User: The target is the DUF5615 domain-containing protein from Planctomycetes bacterium RBG_16_59_8.

Target sequence: MKVKYLLDEQISPGVAEILARSGIDTIAVARSPYAGFDDRSLLSAAVAEGRLLVTYNIDDFTQLFGDCLKEGRPMAGIVFVDVRTIPTSDIRGLAGSLRTLAEKVARGETNPSYGVFLTKKT

Starting binder: MRKKLRRRFLKRLKKLFKKDKEIYRLYRDEIDELMEEYIEKIEDEGLDPPHVENAIKMLAYDIYYRMKRAYRKMKQ

Computed backbone of the complex, before any changes:
Amino acid sequence: MKVKYLLDEQISPGVAEILARSGIDTIAVARSPYAGFDDRSLLSAAVAEGRLLVTYNIDDFTQLFGDCLKEGRPMAGIVFVDVRTIPTSDIRGLAGSLRTLAEKVARGETNPSYGVFLTKKT
Amino acid sequence: MRKKLRRRFLKRLKKLFKKDKEIYRLYRDEIDELMEEYIEKIEDEGLDPPHVENAIKMLAYDIYYRMKRAYRKMKQ
């Protein structure tokens, strides 16, 4: 299983650059046609492309998941990042954790569907 | 099946509300209604066990933040 990422607009494109060097297909919203999409539209884009949506905004995206479940719509896997564990300025830390997650998914050690809560323990 | 889901869900909710017990008591009925609705949806979706655990965790956060938002608005 090959993980592909969609990085929410608050996430630096530098994370995508590092992941791309490791052969991991990653789109940074901030430098993509998805720039300016609202959260619901971004989640729909992630579903359509088979991407895990990476976000620090646990509040808004768990609400969207609840709304989608009530409507009977499938949800993209979402990777929730805790800012206290991996600050937004820690580009290398986030990229490293996302690479580790992708490796675990490829080995069948983790199921990324419906949500993964990421910690900076590499 | 439903008893197991409810127990898992309640465990996560109590953990999240541990520092917000006033909010939990104030919105007890709303929390219970949302939880039961979500349990029904989880069963209807027929999710595999790993997906069920992920869903419960996400939906518990959803309930928690909905009640915190409601509480914040009430205090304004």

All structures and binding effects here come from computation, not experiment.

The first round changes binder aspartate 62 to leucine. In helix 3, the aspartate lies against target Thr62 and Gln63. What happens?

Reply: Predicted affinity is much lower than for the starting design, which remains our reference. The variant cannot be placed reliably, so its contacts are unknown. Leucine may be a poor match for these polar neighbours.

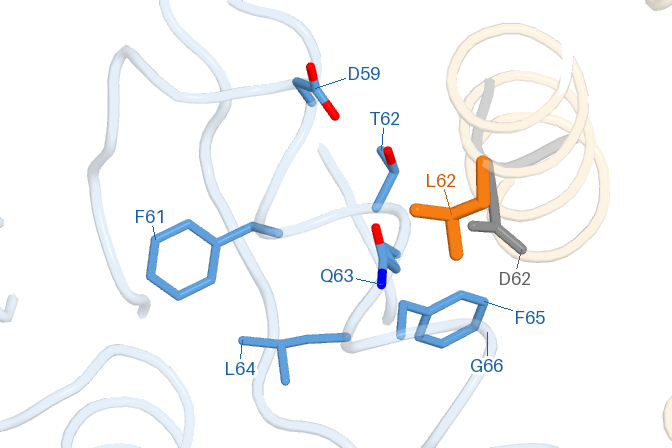
Aspartate 62 to leucine is overlaid on the earlier pose near target Thr62 and Gln63, with the old side chain gray, the new one orange and target residues blue. These views use one predicted model apiece and draw its polar contacts as dashes; some don't hold up in repeat predictions, and the text doesn't count them.

User: What about alanine 55 to arginine, where helix 3 touches target Phe65?

Reply: Predicted affinity is lower, and no dependable binding arrangement emerges. A long, charged side chain probably fits badly beside that aromatic ring.

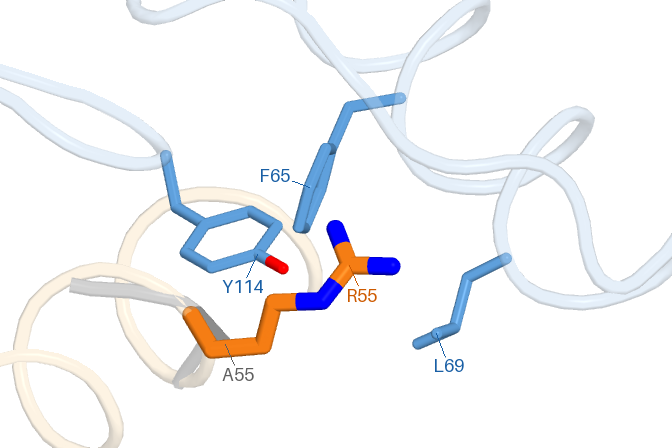
Alanine 55 to arginine is overlaid on the earlier pose near target Phe65, Leu69 and Tyr114.

User: Next come asparagine 54 to aspartate and leucine 59 to phenylalanine, both in helix 3. Asn54 hydrogen-bonds to the target backbone at Asn111, Ser113 and Gly115, while Leu59 meets target Phe65 and Leu69.

Reply: The pair gives much lower predicted affinity, with no trustworthy placement. Aspartate lacks asparagine's hydrogen-bond donor and phenylalanine adds bulk, so either could be responsible.

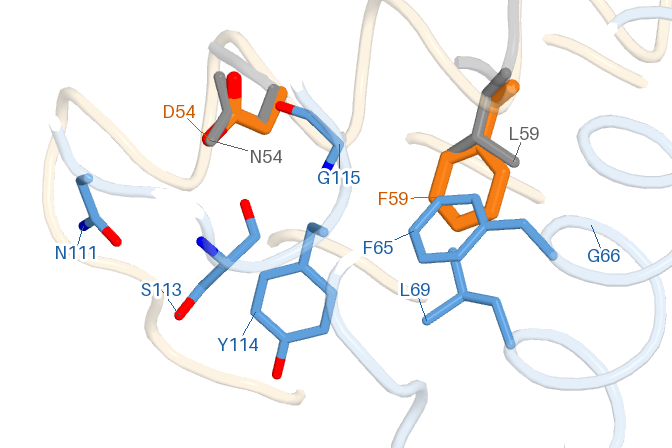
Asparagine 54 to aspartate and leucine 59 to phenylalanine are overlaid on the earlier pose near target Phe65, Leu69 and Asn111.

User: And histidine 51 to glutamate? Early in helix 3, it hydrogen-bonds to target Asn111 and Ser113 and rests against Ser113 and Tyr114.

Reply: Predicted affinity is much higher, and this becomes the reference. Glu51 keeps the packing and the bond to target Ser113, but loses the bond to Asn111. The contacts do not explain the gain, though a negative charge near a helix's beginning may stabilize it.

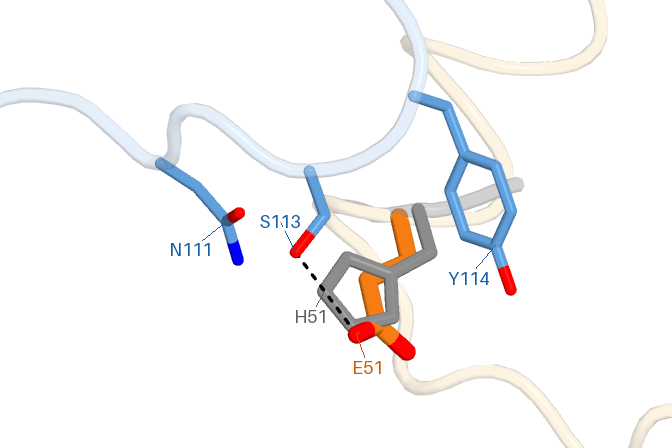
Histidine 51 to glutamate is shown with target Asn111, Ser113 and Tyr114.

User: With Glu51 carried forward, how does tyrosine 65 to methionine fare? This helix 3 ring leans on target Asp59.

Reply: It has much lower predicted affinity. Met65 still touches target Asp59, and binder Tyr61 gains a hydrogen bond there. However, binder Arg69 loses its salt bridge to that aspartate, and Tyr61 leaves target Phe117. The ring may help position its neighbours.

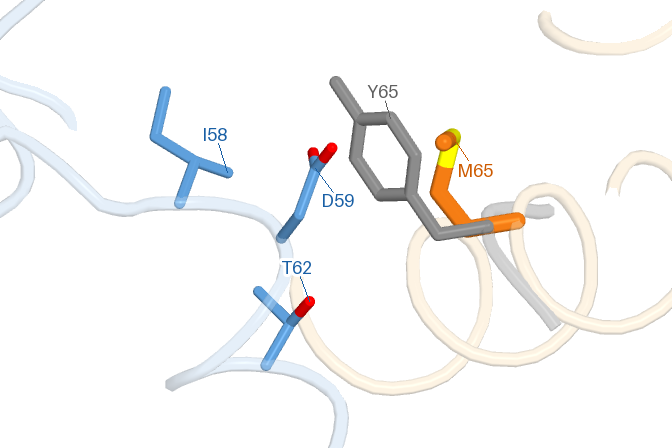
Tyrosine 65 to methionine is shown with target Ile58, Asp59 and Thr62.

User: In helix 2, Tyr38 covers target Gly66 and Lys70. What does tyrosine 38 to glutamate do?

Reply: Predicted affinity is far lower. Glu38 only grazes target Leu69 and Lys70, and binder Glu37 loses its contact with that lysine. A complementary charge apparently cannot replace a broad ring lying over glycine.

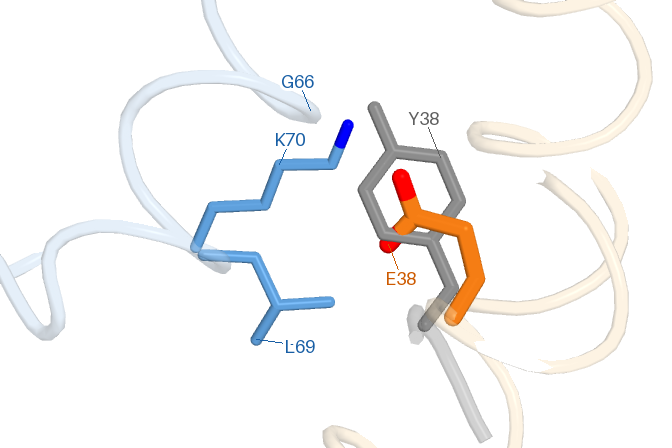
Tyrosine 38 to glutamate appears beside target Gly66, Leu69 and Lys70.

User: Consider glutamate 51 to arginine with aspartate 62 to glutamate. Glu51 bonds to target Ser113 and touches Tyr114, while Asp62 meets target Thr62 and Gln63.

Reply: Together they lower predicted affinity. Arg51 keeps the packing without the hydrogen bond, Glu62 touches only target Thr62, and binder Arg66 loses its salt bridge to target Asp67. Either the charge reversal or the longer acid could be the cause.

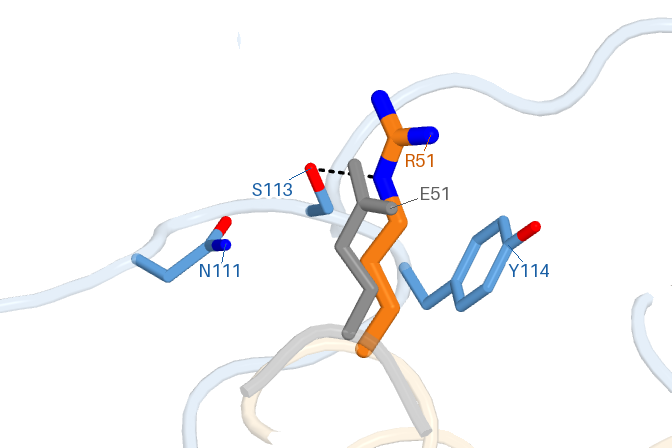
Glutamate 51 to arginine appears beside target Asn111, Ser113 and Tyr114.

User: What about lysine 41 to tyrosine with aspartate 62 to serine? Lys41, in helix 2, lies against target Leu69 and Lys70, and Asp62 against target Thr62 and Gln63.

Reply: Predicted affinity is lower. Tyr41 keeps both partners, while Ser62 hydrogen-bonds to the backbone of target Thr62 but loses Gln63. Serine may cover too little surface, though the mutations' effects cannot be separated.

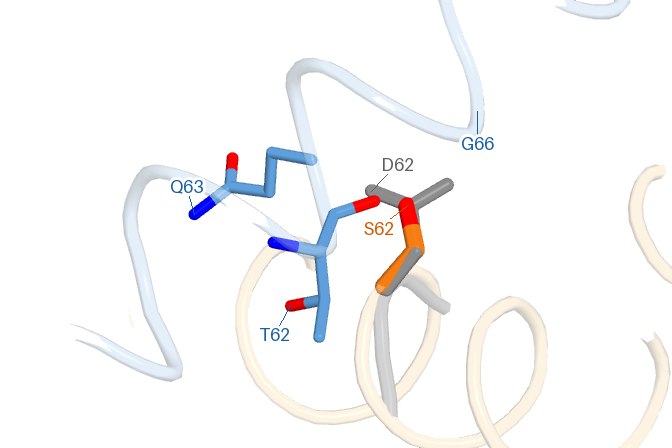
Aspartate 62 to serine is shown with target Thr62, Gln63 and Gly66.

User: Binder Leu59 sits against target Phe65 and Leu69. What follows from leucine 59 to isoleucine?

Reply: The result is lower predicted affinity. Ile59 keeps target Phe65 but loses Leu69, which binder Tyr38 now touches. Branching closer to the backbone probably suits this hydrophobic patch less well.

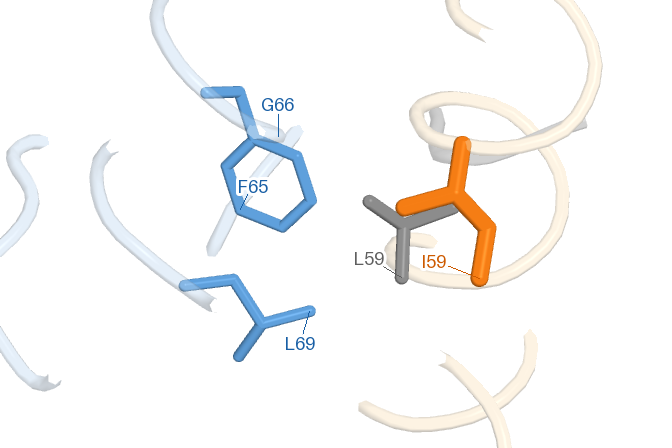
Leucine 59 to isoleucine appears beside target Phe65, Gly66 and Leu69.

User: This round pairs asparagine 54 to glutamine with arginine 66 to glutamine. Asn54 now bonds to the backbone of target Asn111 and Ser113 and touches Gly115. Arg66, in helix 3, bonds to target Gln63's backbone and forms a salt bridge with Asp67, close to the like-charged Lys70.

Reply: Predicted affinity is about the same, so the reference stays. Gln54 bonds to the target backbone at Asn111, Tyr114 and Gly115, while Gln66 makes no lasting contact. A longer amide seems able to engage this loop, although opposing effects could be cancelling.

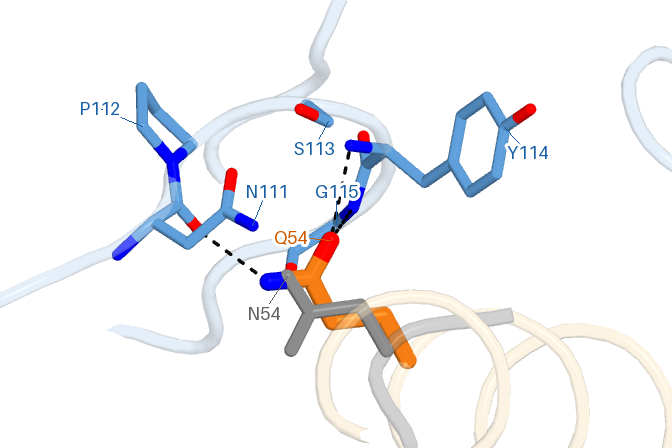
Asparagine 54 to glutamine is shown with target Asn111 through Gly115.

User: And lysine 57 to arginine, where helix 3 meets target Phe117?

Reply: Predicted affinity is essentially unchanged, and the mutation is not kept. Arg57 touches the same ring, suggesting that either long, positive side chain serves.

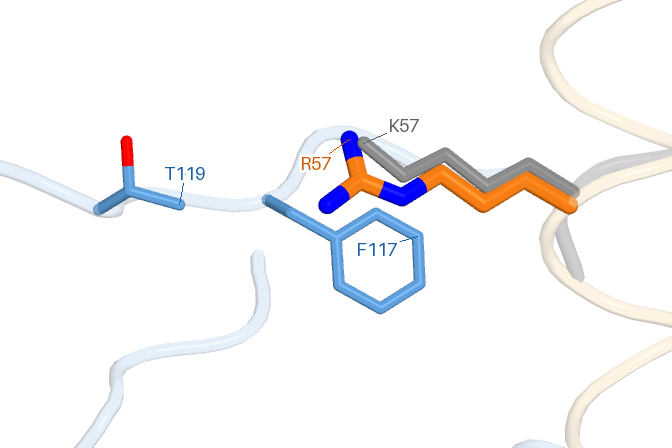
Lysine 57 to arginine appears beside target Phe117 and Thr119.

User: What does tyrosine 65 to leucine do to the binder's contact with target Asp59?

Reply: Predicted affinity is much lower. Leu65 preserves that contact, but binder Tyr61 again loses target Phe117, and binder Arg69 its salt bridge to Asp59. The parallel with methionine suggests that tyrosine supports the surrounding interface.

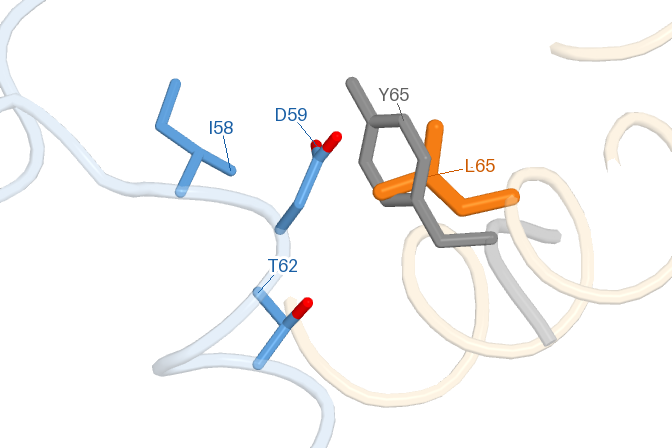
Tyrosine 65 to leucine is shown with target Ile58, Asp59 and Thr62.

User: Next are alanine 55 to lysine and aspartate 62 to valine. In the reference, Ala55 just brushes target Phe65 and Tyr114, and Asp62 meets target Thr62 and Gln63.

Reply: Predicted affinity comes out much lower. Lys55 reaches target Tyr114, while Val62 touches target Thr62 and Gly66 and makes a backbone hydrogen bond to Gln63. Despite new polar contacts elsewhere, binder Tyr38 trades target Gly66 and Lys70 for Leu69. Either mutation might shift how the helices sit.

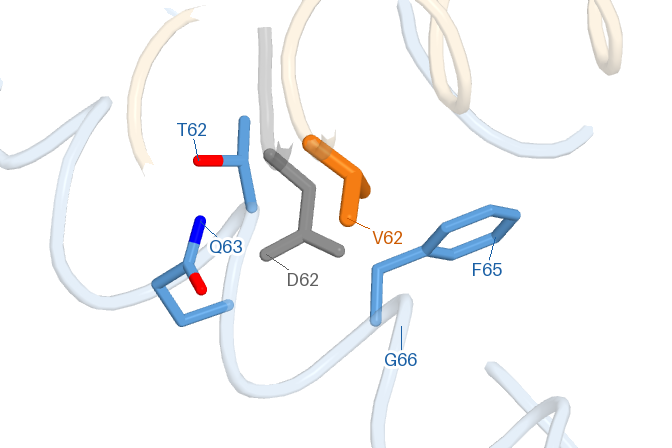
Aspartate 62 to valine appears beside target Thr62, Gln63, Phe65 and Gly66.

User: How about isoleucine 42 to leucine, at a helix 2 position with no persistent target contact?

Reply: Predicted affinity stays about level, and the reference stands. Leu42 reaches target Leu69, but that extra contact appears to add little.

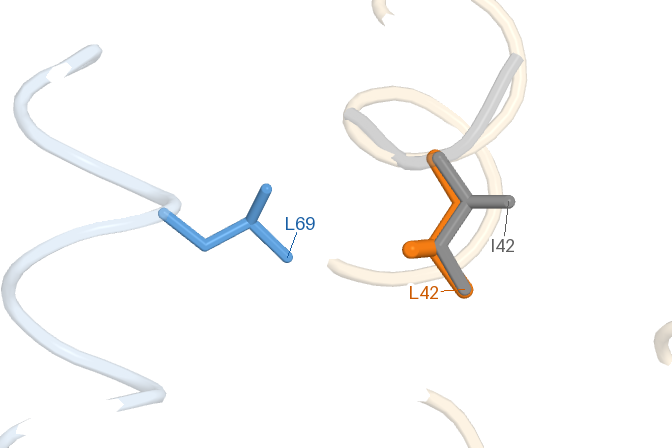
Isoleucine 42 to leucine is shown with target Leu69.

User: What about leucine 59 to phenylalanine alone, at the contact with target Phe65 and Leu69?

Reply: It leaves predicted affinity far lower. Phe59 keeps target Leu69 but exchanges Phe65 for Tyr114, and binder Glu51 switches its hydrogen bond from target Ser113 to Asn111. As with isoleucine, shape seems to matter beyond hydrophobicity.

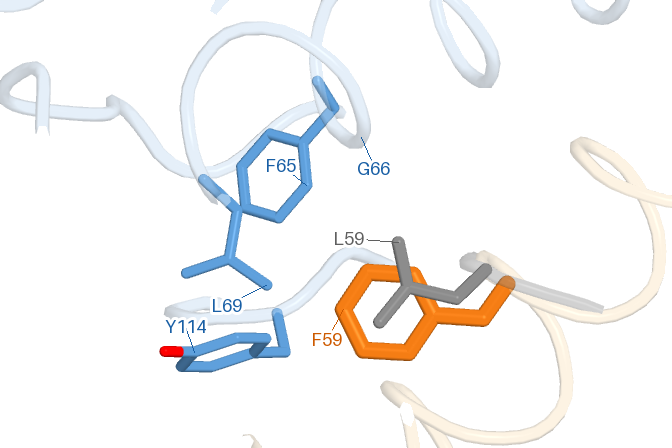
Leucine 59 to phenylalanine appears beside target Phe65, Leu69 and Tyr114.

User: Now take aspartate 48 to glutamine with arginine 66 to isoleucine. Asp48, in a binder loop, skims target Asn111, and Arg66 engages target Gln63 and Asp67.

Reply: Predicted affinity is lower. Neither new residue holds a target contact, and binder Glu51 loses its bond to target Ser113. Losing arginine's salt bridge may contribute, but it also vanished in the glutamine pair without a net cost, so the cause is uncertain.

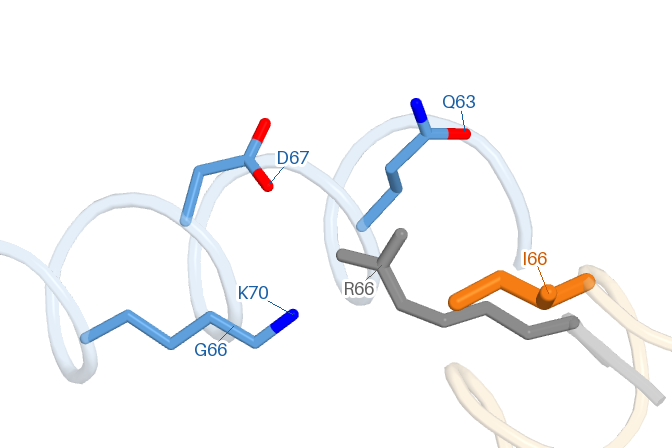
Arginine 66 to isoleucine is shown with target Gln63, Asp67 and Lys70.

User: And asparagine 54 to threonine with aspartate 62 to tryptophan? The asparagine bonds to the backbone of target Asn111 and Ser113, and the aspartate touches target Thr62 and Gln63.

Reply: This pair has much lower predicted affinity and no reliable position on the target. Threonine may fall short of the loop, or tryptophan may crowd its neighbours.

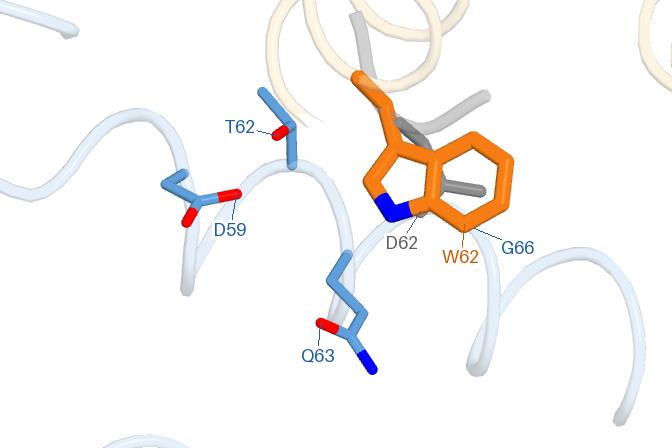
Aspartate 62 to tryptophan appears beside target Asp59, Thr62, Gln63 and Gly66.

User: What of proline 50 to glutamate with methionine 58 to threonine, both in helix 3? Pro50 touches target Asn111, and Met58 lies among target Phe65, Phe80, Tyr114 and Gly115.

Reply: Predicted affinity is higher, and both mutations join the reference. Glu50 touches target Thr110 and Asn111, bonding to the latter's backbone. Thr58 contacts target Thr62, Phe65 and Phe80 and bonds to Tyr114's backbone. Binder Glu45 gains a bond to Tyr114 too, while Glu51's bond moves from target Ser113 to Asn111. Adding hydrogen bonds while retaining hydrophobic packing may explain the gain, but neither mutation can be credited alone.

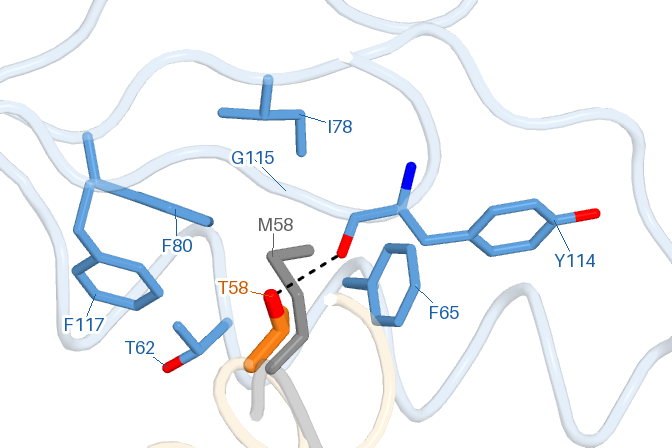
Methionine 58 to threonine is shown with target Thr62, Phe65, Phe80 and Tyr114.

User: In this reference, Asp62 still rests against target Thr62 and Gln63. What does aspartate 62 to tryptophan do by itself?

Reply: Predicted affinity is much lower. Trp62 keeps both partners, but helix 2 contacts change: binder Glu45 loses its bond to target Tyr114, while binder Glu37 gains a salt bridge to target Lys70. The contacts do not clearly explain the drop, though the bulky ring may strain the fit.

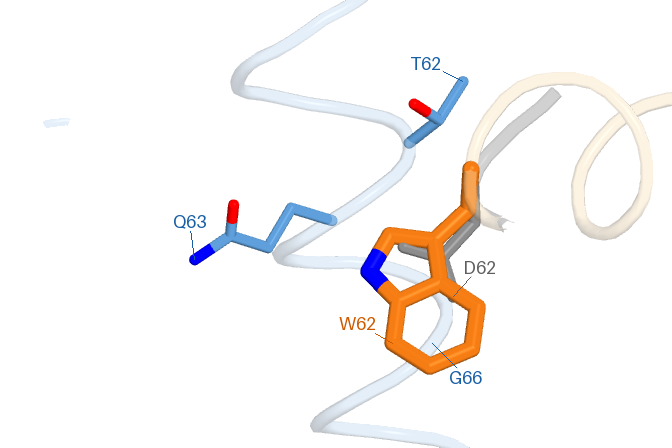
Aspartate 62 to tryptophan appears beside target Thr62, Gln63 and Gly66.

User: Which design is best overall, and what does this target want from a binder?

Reply: The best combines histidine 51 to glutamate, proline 50 to glutamate and methionine 58 to threonine, with much higher predicted affinity than the start.

Final binder: MRKKLRRRFLKRLKKLFKKDKEIYRLYRDEIDELMEEYIEKIEDEGLDPEEVENAIKTLAYDIYYRMKRAYRKMKQ

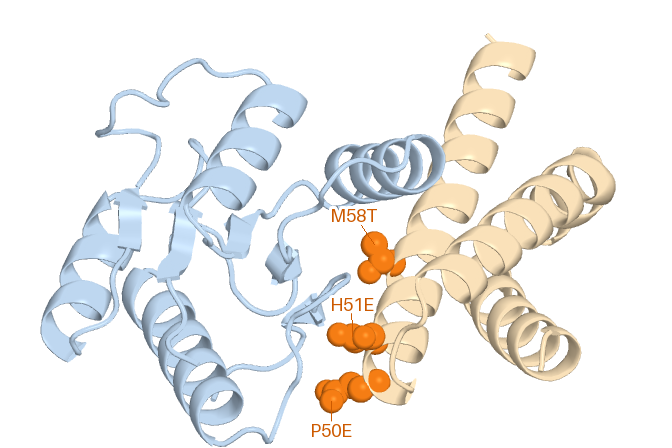
The final complex shows the target in pale blue and the binder in pale orange, with side chains that differ from the start as orange spheres.

The predictions favor polar groups early in binder helix 3, facing the target loop from Thr110 to Gly115: glutamate at 51, an amide at 54, and Glu50 together with Thr58. Around target Phe65, Leu69 and Tyr114, they favor a small binder residue at 55 and leucine's particular shape at 59.

They also favor keeping binder Tyr38 over target Gly66 and Lys70, Asp62 against target Thr62 and Gln63, and Tyr65 beside the salt bridge from binder Arg69 to target Asp59. Binder positions 42 and 57 appear to tolerate conservative swaps.

The changes to avoid are long, positive side chains at 55, a ring or earlier branching at 59, and removal of the tyrosine rings at 38 or 65. Replacing Asp62 is also disfavored, since every variant that does so, alone or paired, has lower predicted affinity.